Student: The target is the N-terminal DNA binding domain of an iron dependent repressor from Bacillota.

Target sequence: MNIHESAEDYLEKILMLQEQKGSVRSIDIAVAMGFSKPSVSVAMKNLRENGYISMDPDGFIKLEQPGMEIAQRIYGRHRKLTAFLWR

Starting antibody Fv, numbered sequentially along each chain: VH: EVQLVESGGGLVQPGGSLRLSCVASGLTVGDYRMSWVRQAPGKGLEWVSAIRKGSDRTYYSDSVKGRFTISRDSSMNTLYLQMDSLRVEDTAVYFCARETSYISSESGLPFYAIDYWGQGTLVTVSS VL: QSVVTQPPSVSAAPGQKVTISCSGGSFNPNTVSFSWYQQLPGTAPKLLIYDNSKRPSGIPDRFSGSKSGTSATLDITGLQTGDEADYYCGTSDFFQSDTVFGGGTKLTVL

Modelled complex:
Amino acid sequence: MNIHESAEDYLEKILMLQEQKGSVRSIDIAVAMGFSKPSVSVAMKNLRENGYISMDPDGFIKLEQPGMEIAQRIYGRHRKLTAFLWR
Amino acid sequence: EVQLVESGGGLVQPGGSLRLSCVASGLTVGDYRMSWVRQAPGKGLEWVSAIRKGSDRTYYSDSVKGRFTISRDSSMNTLYLQMDSLRVEDTAVYFCARETSYISSESGLPFYAIDYWGQGTLVTVSS
Amino acid sequence: QSVVTQPPSVSAAPGQKVTISCSGGSFNPNTVSFSWYQQLPGTAPKLLIYDNSKRPSGIPDRFSGSKSGTSATLDITGLQTGDEADYYCGTSDFFQSDTVFGGGTKLTVL
């Protein structure tokens, strides 16, 4: 809930990509945000170490409950509109 | 050129309300993280509130949470700070600020810094 | 509460160098970035340094910054009387939502 916009941008993007593609790796985030792979890797490490995400052995990213709550608050308006248009 | 011009400051009694305005030119307020920072007379800078770029997500310091509301009006290109339940300790010059993001060359993480400040508007809360 | 400490004042003669420190707080050294702001008397602050050591366009290179862990330093060389101002460090953090400023340092040029 009480994190900076810098970290929130990553969590929102992870949720958006998960809904669009069904699975998310660091490269998907780098392409979508226009950031370098090393920059995204550092951000993912920090989010994982602080409990906002996890990564499986194949490198797929999962939002943990704290990360999902933040991402849904930010992205939920976009998701509701998109879901309406696809009905 | 970028300009941020605050207005709406004045003298108000404790428990009163005041709305500050910050009219922007040379930038679109919705494209940036925007902040209010205050400075009590003879004191240092204190961050008060911010509004996220591209949304209505807002952030508040504990000292003002529940009493102050930051907002913006895209049609007027204006940032607002609604201040309610004012206290003597809210007496300060209030600065409107634009924040710009950067990717740190040292860590690779994104951060923000205030790259433009308005000239401020004085709020005096006195009985 | 996180307290970021700066010396209350520093002084030196024109042409000399001063160093202003910014330390303390409970920041994670791996997720914090420092900025510096100059506030000339009676004016709004101005950004001098961001990302610990970078200067925005128009800031002369006699202003330089550095970071070590959770501490930051502003160096001002070739002091001029126009440098008389209050100087604030500011923090940006990847996680913490609040910006924290140092208490400020008053620079007096003899």
């Amino acid at each position: 809930m009480n994190i900076h916009e810098s970290a929130e941008d990553y969590l929102e993007k992870i949720l958006m990509l998960q809904e669009q593609k069904g699975s998310v790796r660091s490269i998907d985030i780098a392409v979508a945000m226009g950031f370098s792979k090393p920059s995204v890797s550092v951000a993912m490490k920090n989010l994982r170490e602080n409990g906002y995400i996890s990564m499986d052995p194949d490198g797929f990213i999962k939002l943990e409950q704290p990360g999902m709550e933040i991402a849904q608050r930010i992205y939920g308006r976009h998701r509701k509109l998109t879901a309406f248009l696809w009905r | 050129e970028v300009q941020l011009v605050e207005s709406g400051g004045g003298l108000v009694q404790p428990g009163g309300s005041l709305r500050l305005s910050c009219v922007a030119s040379g930038l679109t307020v919705g494209d940036y993280r925007m902040s209010w920072v205050r400075q009590a007379p003879g004191k240092g800078l204190e961050w008060v509130s911010a509004i996220r770029k591209g949304s209505d997500r807002t952030y508040y310091s504990d000292s003002v949470k529940g009493r102050f509301t930051i907002s913006r009006d895209s049609s007027m290109n204006t940032l607002y700070l609604q201040m309610d339940s004012l206290r003597v300790e809210d007496t300060a010059v209030y600065f409107c600020a634009r924040e710009t993001s950067y990717i740190s060359s040292e860590s690779g993480l994104p951060f923000y810094a205030i790259d433009y400040w308005g000239q401020g508007t004085l709020v005096t809360v006195s009985s | 509460q996180s307290v970021v400490t700066q010396p209350p004042s520093v002084s030196a003669a024109p042409g000399q160098k001063v160093t202003i420190s910014c330390s303390g707080g409970s920041f994670n050294p791996n997720t914090v970035s420092f900025s510096w702001y100059q506030q000339l008397p009676g004016t709004a602050p101005k950004l001098l340094i961001y990302d610990n050591s970078k200067r925005p366009s128009g800031i002369p290179d006699r202003f330089s910054g550095s970071k070590s862990g959770t501490s930051a330093t502003l160096d001002i060389t070739g002091l001029q009387t126009g440098d008389e101002a209050d100087y604030y460090c500011g923090t940006s953090d990847f996680f913490q939502s609040d910006t924290v400023f140092g208490g400020g340092t008053k620079l007096t040029v003899l």

No binding measurements enter this discussion; all structures and outcomes are predicted.

Should heavy L109Y with light F94I bind worse than the starting design?

Tutor: Yes, far worse, with no reliable pose predicted. Originally, heavy L109 in CDR-H3 rests against target V42 and A43, while light F94 in CDR-L3 contacts target S6, A7, Y10, A43, N46 and L47. Enlarging one side chain and shrinking the other may spoil this fit, but their effects cannot be separated.

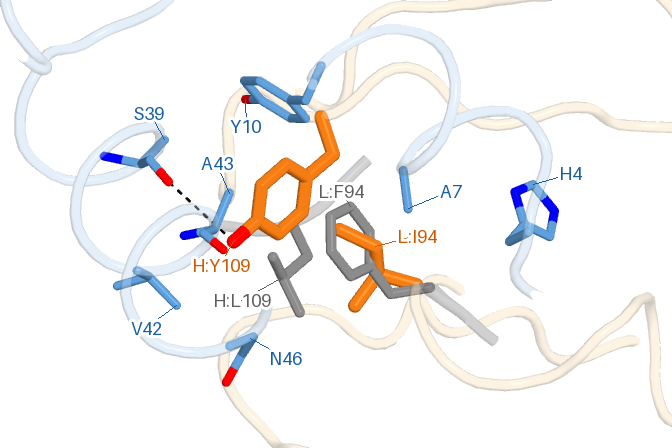
Light F94I and heavy L109Y near target A7, Y10, V42 and A43, with old side chains gray, new ones orange and target residues blue. Only one of the repeated predictions is pictured each time, with dashes for its possible hydrogen bonds; a bond that most other predictions lack is treated as absent in the text.

Student: What is the expected outcome of light F95H?

Tutor: Probably greatly diminished binding, and no dependable pose emerges. Light F95 forms a backbone hydrogen bond with target H4 and packs against target A7, N46, L47, N50 and Y52. Histidine is smaller and more polar, so it presumably fills this site poorly.

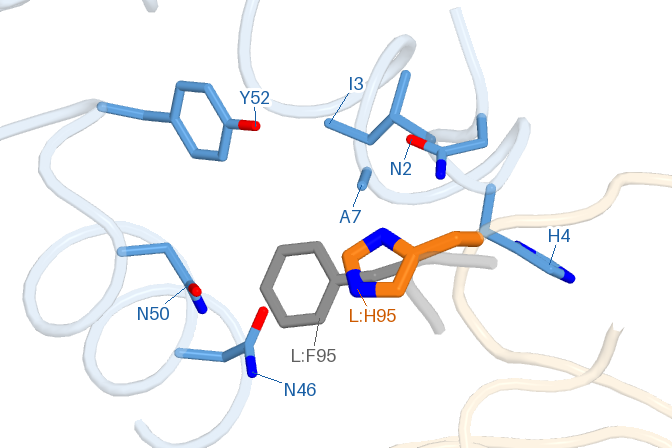
Light F95H beside target H4, A7, N46, N50 and Y52.

Student: Would heavy R52H/K53Y outcompete the current lead?

Tutor: No, it is predicted to lose badly, with its placement uncertain. In CDR-H2, heavy R52 forms salt bridges with target E8, D9 and E12, and heavy K53 with target E5 and D9. Removing both positive charges likely leaves this acidic patch without key partners.

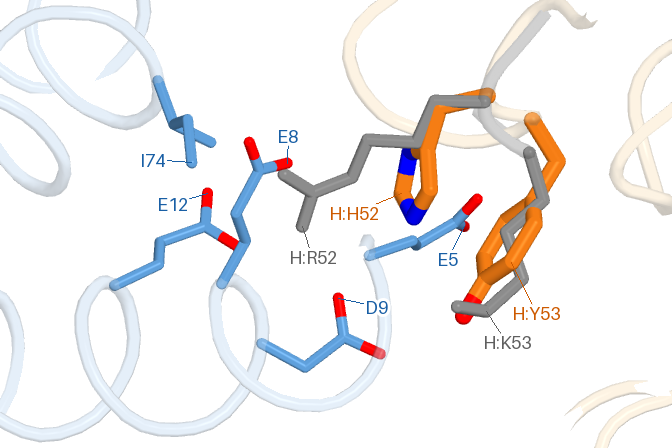
Heavy R52H/K53Y, laid onto the earlier pose, near target E5, E8, D9 and E12.

Student: Is binding gained or reduced with heavy K53R/P110K?

Tutor: Gained, by prediction, so this becomes the current lead. Heavy R53 keeps the backbone hydrogen bond to target E5 but loses the lysine's salt bridges. Heavy P110 lay against target S6 and Y10; K110 retains the backbone hydrogen bond to S6, packs on target Y10 and F35, and pairs with target D9. Heavy Y112 also gains a hydrogen bond to D9. Lysine's greasy stem and charged tip seem suited here, though neither mutation is tested alone.

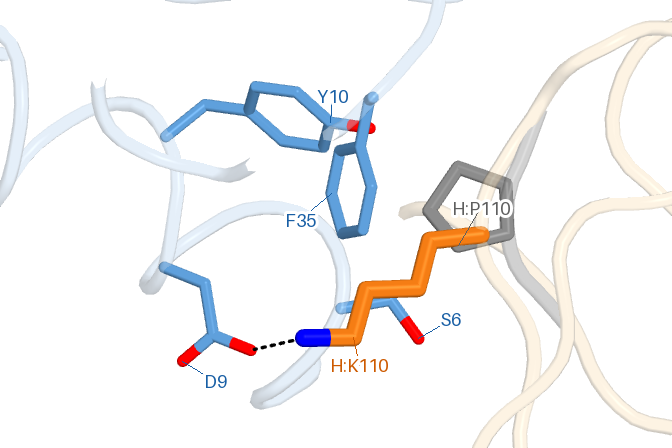
Heavy P110K among target S6, D9, Y10 and F35.

Student: Is heavy Y59F with light Q96P enhancing, neutral or detrimental for affinity?

Tutor: Strongly detrimental in the model. Heavy position 59 loses its hydrogen bond and packing with target E8, while light position 96 moves from grazing target H4 to grazing target N2. The pose shifts, and heavy R52 loses its salt bridges to target E8 and E12. The missing hydroxyl or a proline constraining CDR-L3 could be responsible.

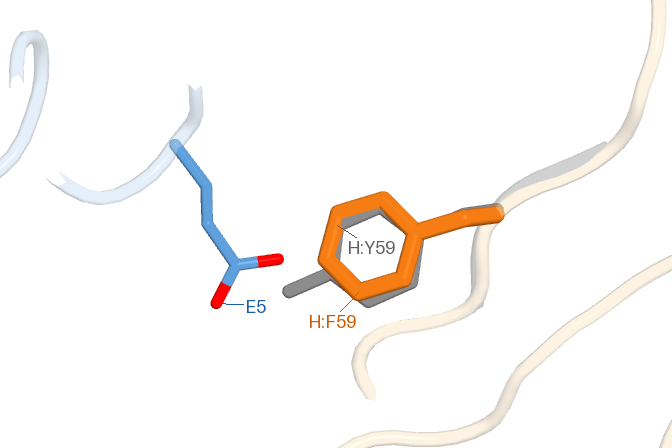
Heavy Y59F near target E5, with the old binder laid onto the new pose.

Student: Should heavy D56S bind worse than the current lead?

Tutor: No, it is expected to bind about the same, and the lead stays. Heavy D56 forms a salt bridge with target R77, which serine only brushes. That charge pair apparently contributes little.

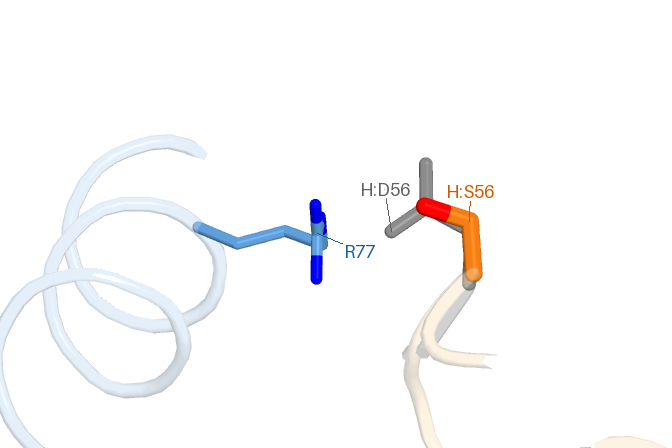
Heavy D56S beside target R77.

Student: What do you expect from heavy Y112V with light F95Y?

Tutor: Probably much weaker binding, with no trustworthy pose. Heavy Y112 lies against target H4, E5 and S6 and hydrogen bonds to target E5 and D9; valine has neither that reach nor a hydroxyl. Light F95Y adds a polar group to a well-packed ring. Either could contribute.

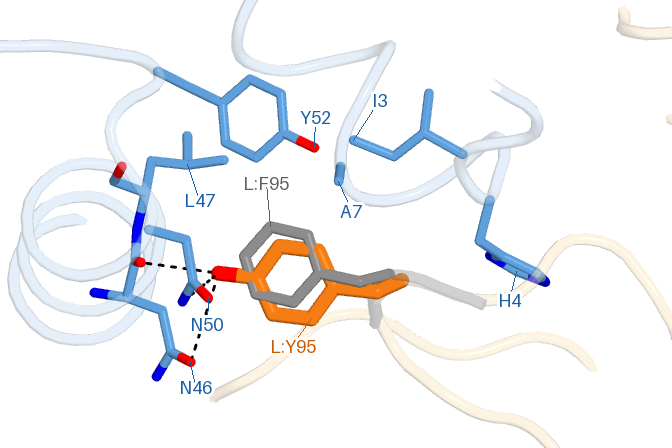
Light F95Y near target A7, N46, L47, N50 and Y52.

Student: Would heavy I103T/Y112K outcompete the current lead?

Tutor: No, it would plausibly lose by a wide margin, and the model cannot place it confidently. Threonine reduces the hydrophobic surface that heavy I103 offers target F35. Lysine at heavy 112 might seem suited to target E5 and D9, but it sacrifices the tyrosine's ring. The blame cannot be divided.

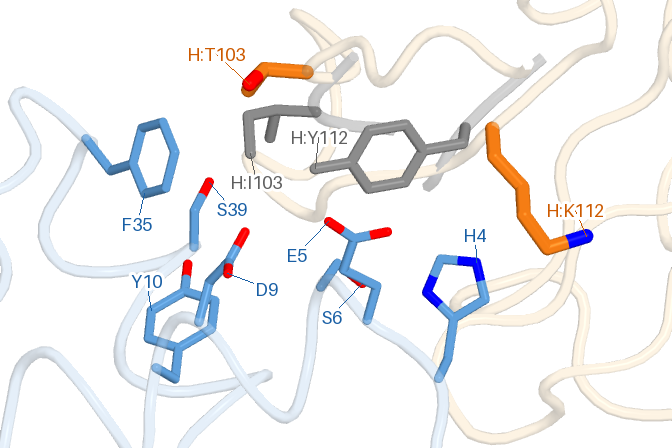
Heavy I103T/Y112K near target H4, E5, S6, D9 and F35.

Student: Is binding gained or reduced with heavy G54H and light F94W?

Tutor: Predicted binding is reduced. Heavy position 54 has no stable target contact either way. Light W94 still covers target S6, A7, Y10 and A43, but loses target L47 and switches its backbone hydrogen bond from target A7 to H4. Heavy R52 also loses its salt bridge to target E8. The larger ring may displace the binder, although replacing glycine could also strain CDR-H2.

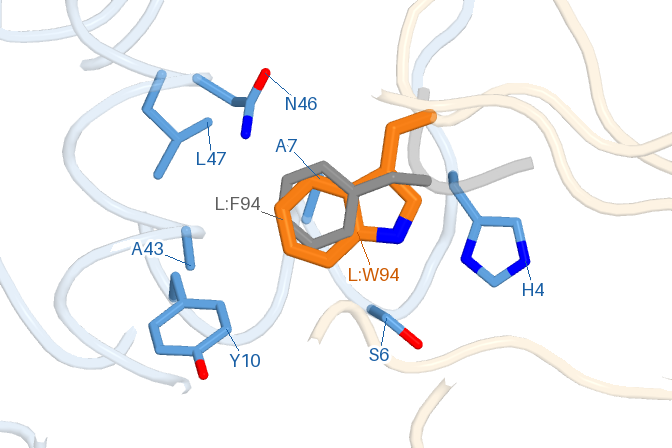
Light F94W among target H4, A7, Y10, A43 and L47.

Student: How would you classify heavy R57V?

Tutor: Detrimental to predicted affinity. Heavy R57 hydrogen bonds to target N2 and forms a salt bridge with target E8, despite sitting near the positive target R73. Valine only packs against target I74. The polar contacts seem worth more than relief from that repulsion.

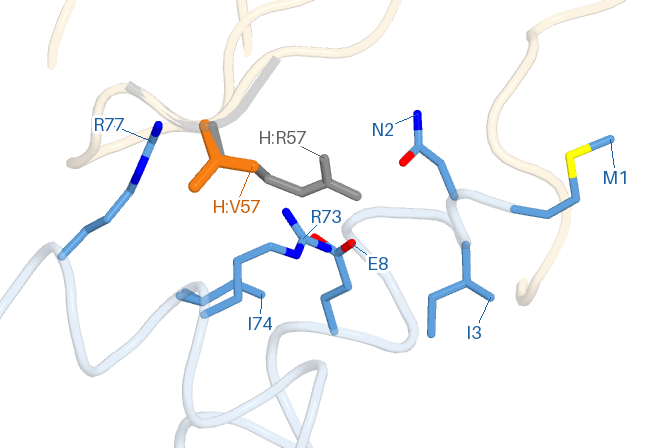
Heavy R57V near target N2, E8, R73 and I74.

Student: Should heavy A113I bind worse than the current lead?

Tutor: No, it is predicted to bind far better, and is carried forward. Neither alanine nor isoleucine touches the target consistently, so contacts do not explain the gain. The larger side chain might brace CDR-H3, but that is conjecture.

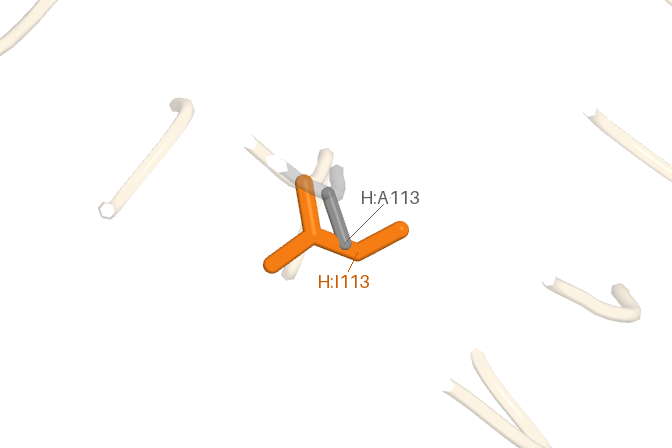
Heavy A113I, with no target residue close enough to be drawn.

Student: What is the expected outcome of heavy F111Y with light F95Y?

Tutor: Probably diminished binding. Heavy position 111 just grazes target S6 with either ring. Light Y95 keeps its packing and adds hydrogen bonds to target N46 and N50, yet light F94 loses target A43, and heavy D56 its salt bridge to target R77. Extra hydrogen bonds do not guarantee improvement, perhaps because burying hydroxyls has a cost, though neither mutation is isolated.

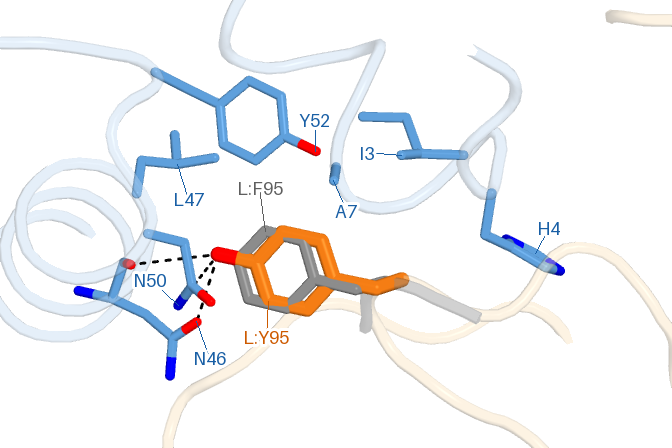
Light F95Y beside target H4, N46, N50 and Y52.

Student: Would heavy R52K outcompete the current lead?

Tutor: No, it is predicted to fall far behind. Arginine bridges target E8, D9 and E12 and packs on target E5 and I74, whereas lysine engages only E5 and D9. Heavy R57 picks up D9 and E12 but loses its hydrogen bond to target N2, and heavy R53 loses its bond to E5. Charge alone seems insufficient; arginine's broad tip can serve several carboxylates together.

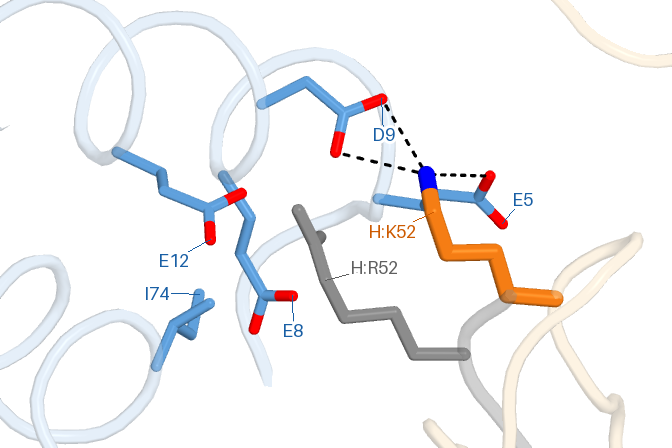
Heavy R52K facing target E5, E8, D9, E12 and I74.

Student: Is binding gained or reduced with heavy Y59L and light F94V?

Tutor: Sharply reduced in the prediction, which settles on no convincing pose. Heavy Y59 contacts target E8, and light F94 spans target S6, A7, Y10, A43 and L47. Both rings give way to smaller side chains that probably leave gaps, though their shares are unknown.

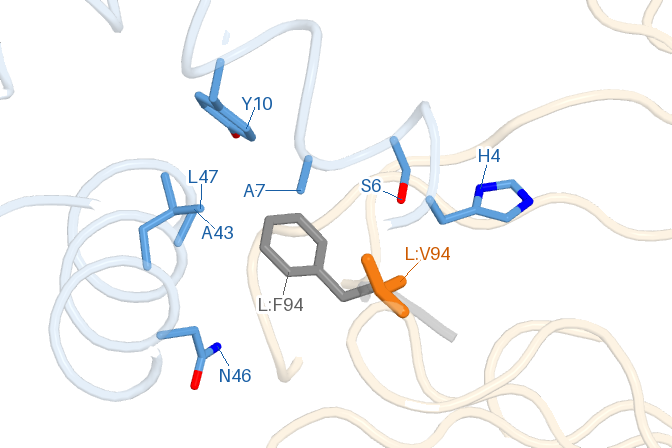
Light F94V near target S6, A7, Y10, A43 and L47.

Student: Is heavy Y59F alone enhancing, neutral or detrimental?

Tutor: Neutral for predicted affinity, so the lead keeps tyrosine. Phenylalanine loses the hydrogen bond to target E8 but packs on target E5 and E8, so the hydroxyl looks dispensable. This points to light Q96P, or the combination, in the earlier paired loss, although the lead has since changed.

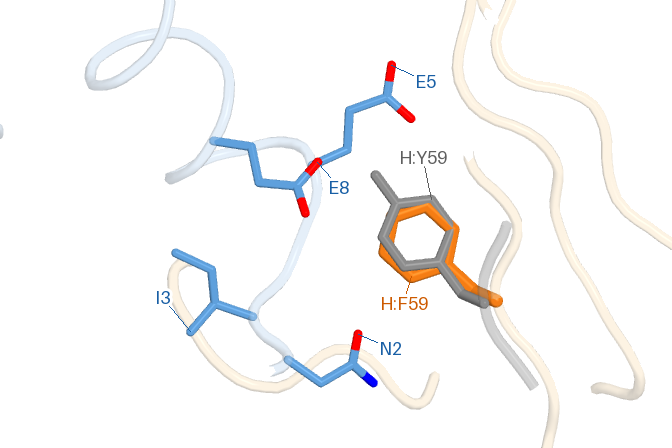
Heavy Y59F beside target E5 and E8.

Student: Should heavy D56S/F111L bind worse than the current lead?

Tutor: No, it should bind better by prediction, and takes the lead. Heavy S56 replaces the salt bridge and packing with target R77 by a hydrogen bond. Heavy L111, like phenylalanine, only skims target S6. D56S alone was neutral in an earlier lead, which hints at F111L or the pairing, but the contacts offer no clear explanation.

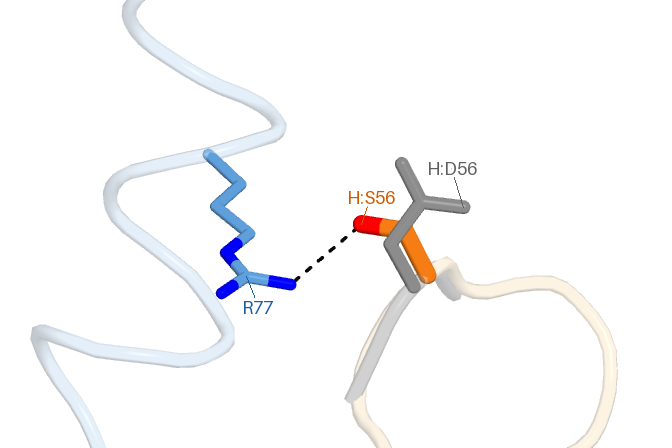
Heavy D56S next to target R77.

Student: Which design is best overall?

Tutor: The one carrying heavy K53R/D56S/P110K/F111L/A113I. It is predicted to bind far better than the start, with a confidently modelled interface.

Final sequence: VH: EVQLVESGGGLVQPGGSLRLSCVASGLTVGDYRMSWVRQAPGKGLEWVSAIRRGSSRTYYSDSVKGRFTISRDSSMNTLYLQMDSLRVEDTAVYFCARETSYISSESGLKLYIIDYWGQGTLVTVSS VL: QSVVTQPPSVSAAPGQKVTISCSGGSFNPNTVSFSWYQQLPGTAPKLLIYDNSKRPSGIPDRFSGSKSGTSATLDITGLQTGDEADYYCGTSDFFQSDTVFGGGTKLTVL

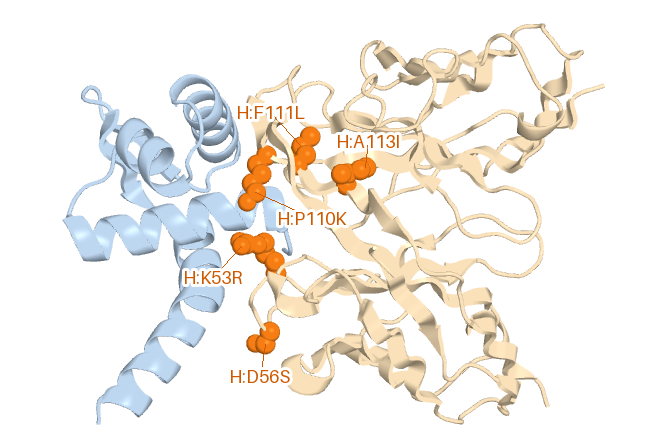
The final complex, with the target pale blue, the binder pale orange and side chains that differ from the start as orange spheres.

Student: What does this target want from a binder?

Tutor: The predictions favor positive side chains against target E5, E8, D9 and E12, especially arginine at heavy 52 and 57. The best design also pairs heavy R33 with E5 and heavy K110 with D9.

For the surface around target A7, Y10, A43 and L47, they favor phenylalanine at light 94 and 95. Heavy L109, I103 and Y112, and a ring at heavy 59, also look worth keeping, though that evidence comes from paired mutations. Isoleucine is strongly favored at heavy 113 without direct contact, while the hydroxyl at heavy 59 and the salt bridge to target R77 appear optional.

Avoid lysine at heavy 52, valine at heavy 57 and histidine at light 95, and be wary of resizing light F94, adding a hydroxyl to light F95 or placing proline at light 96.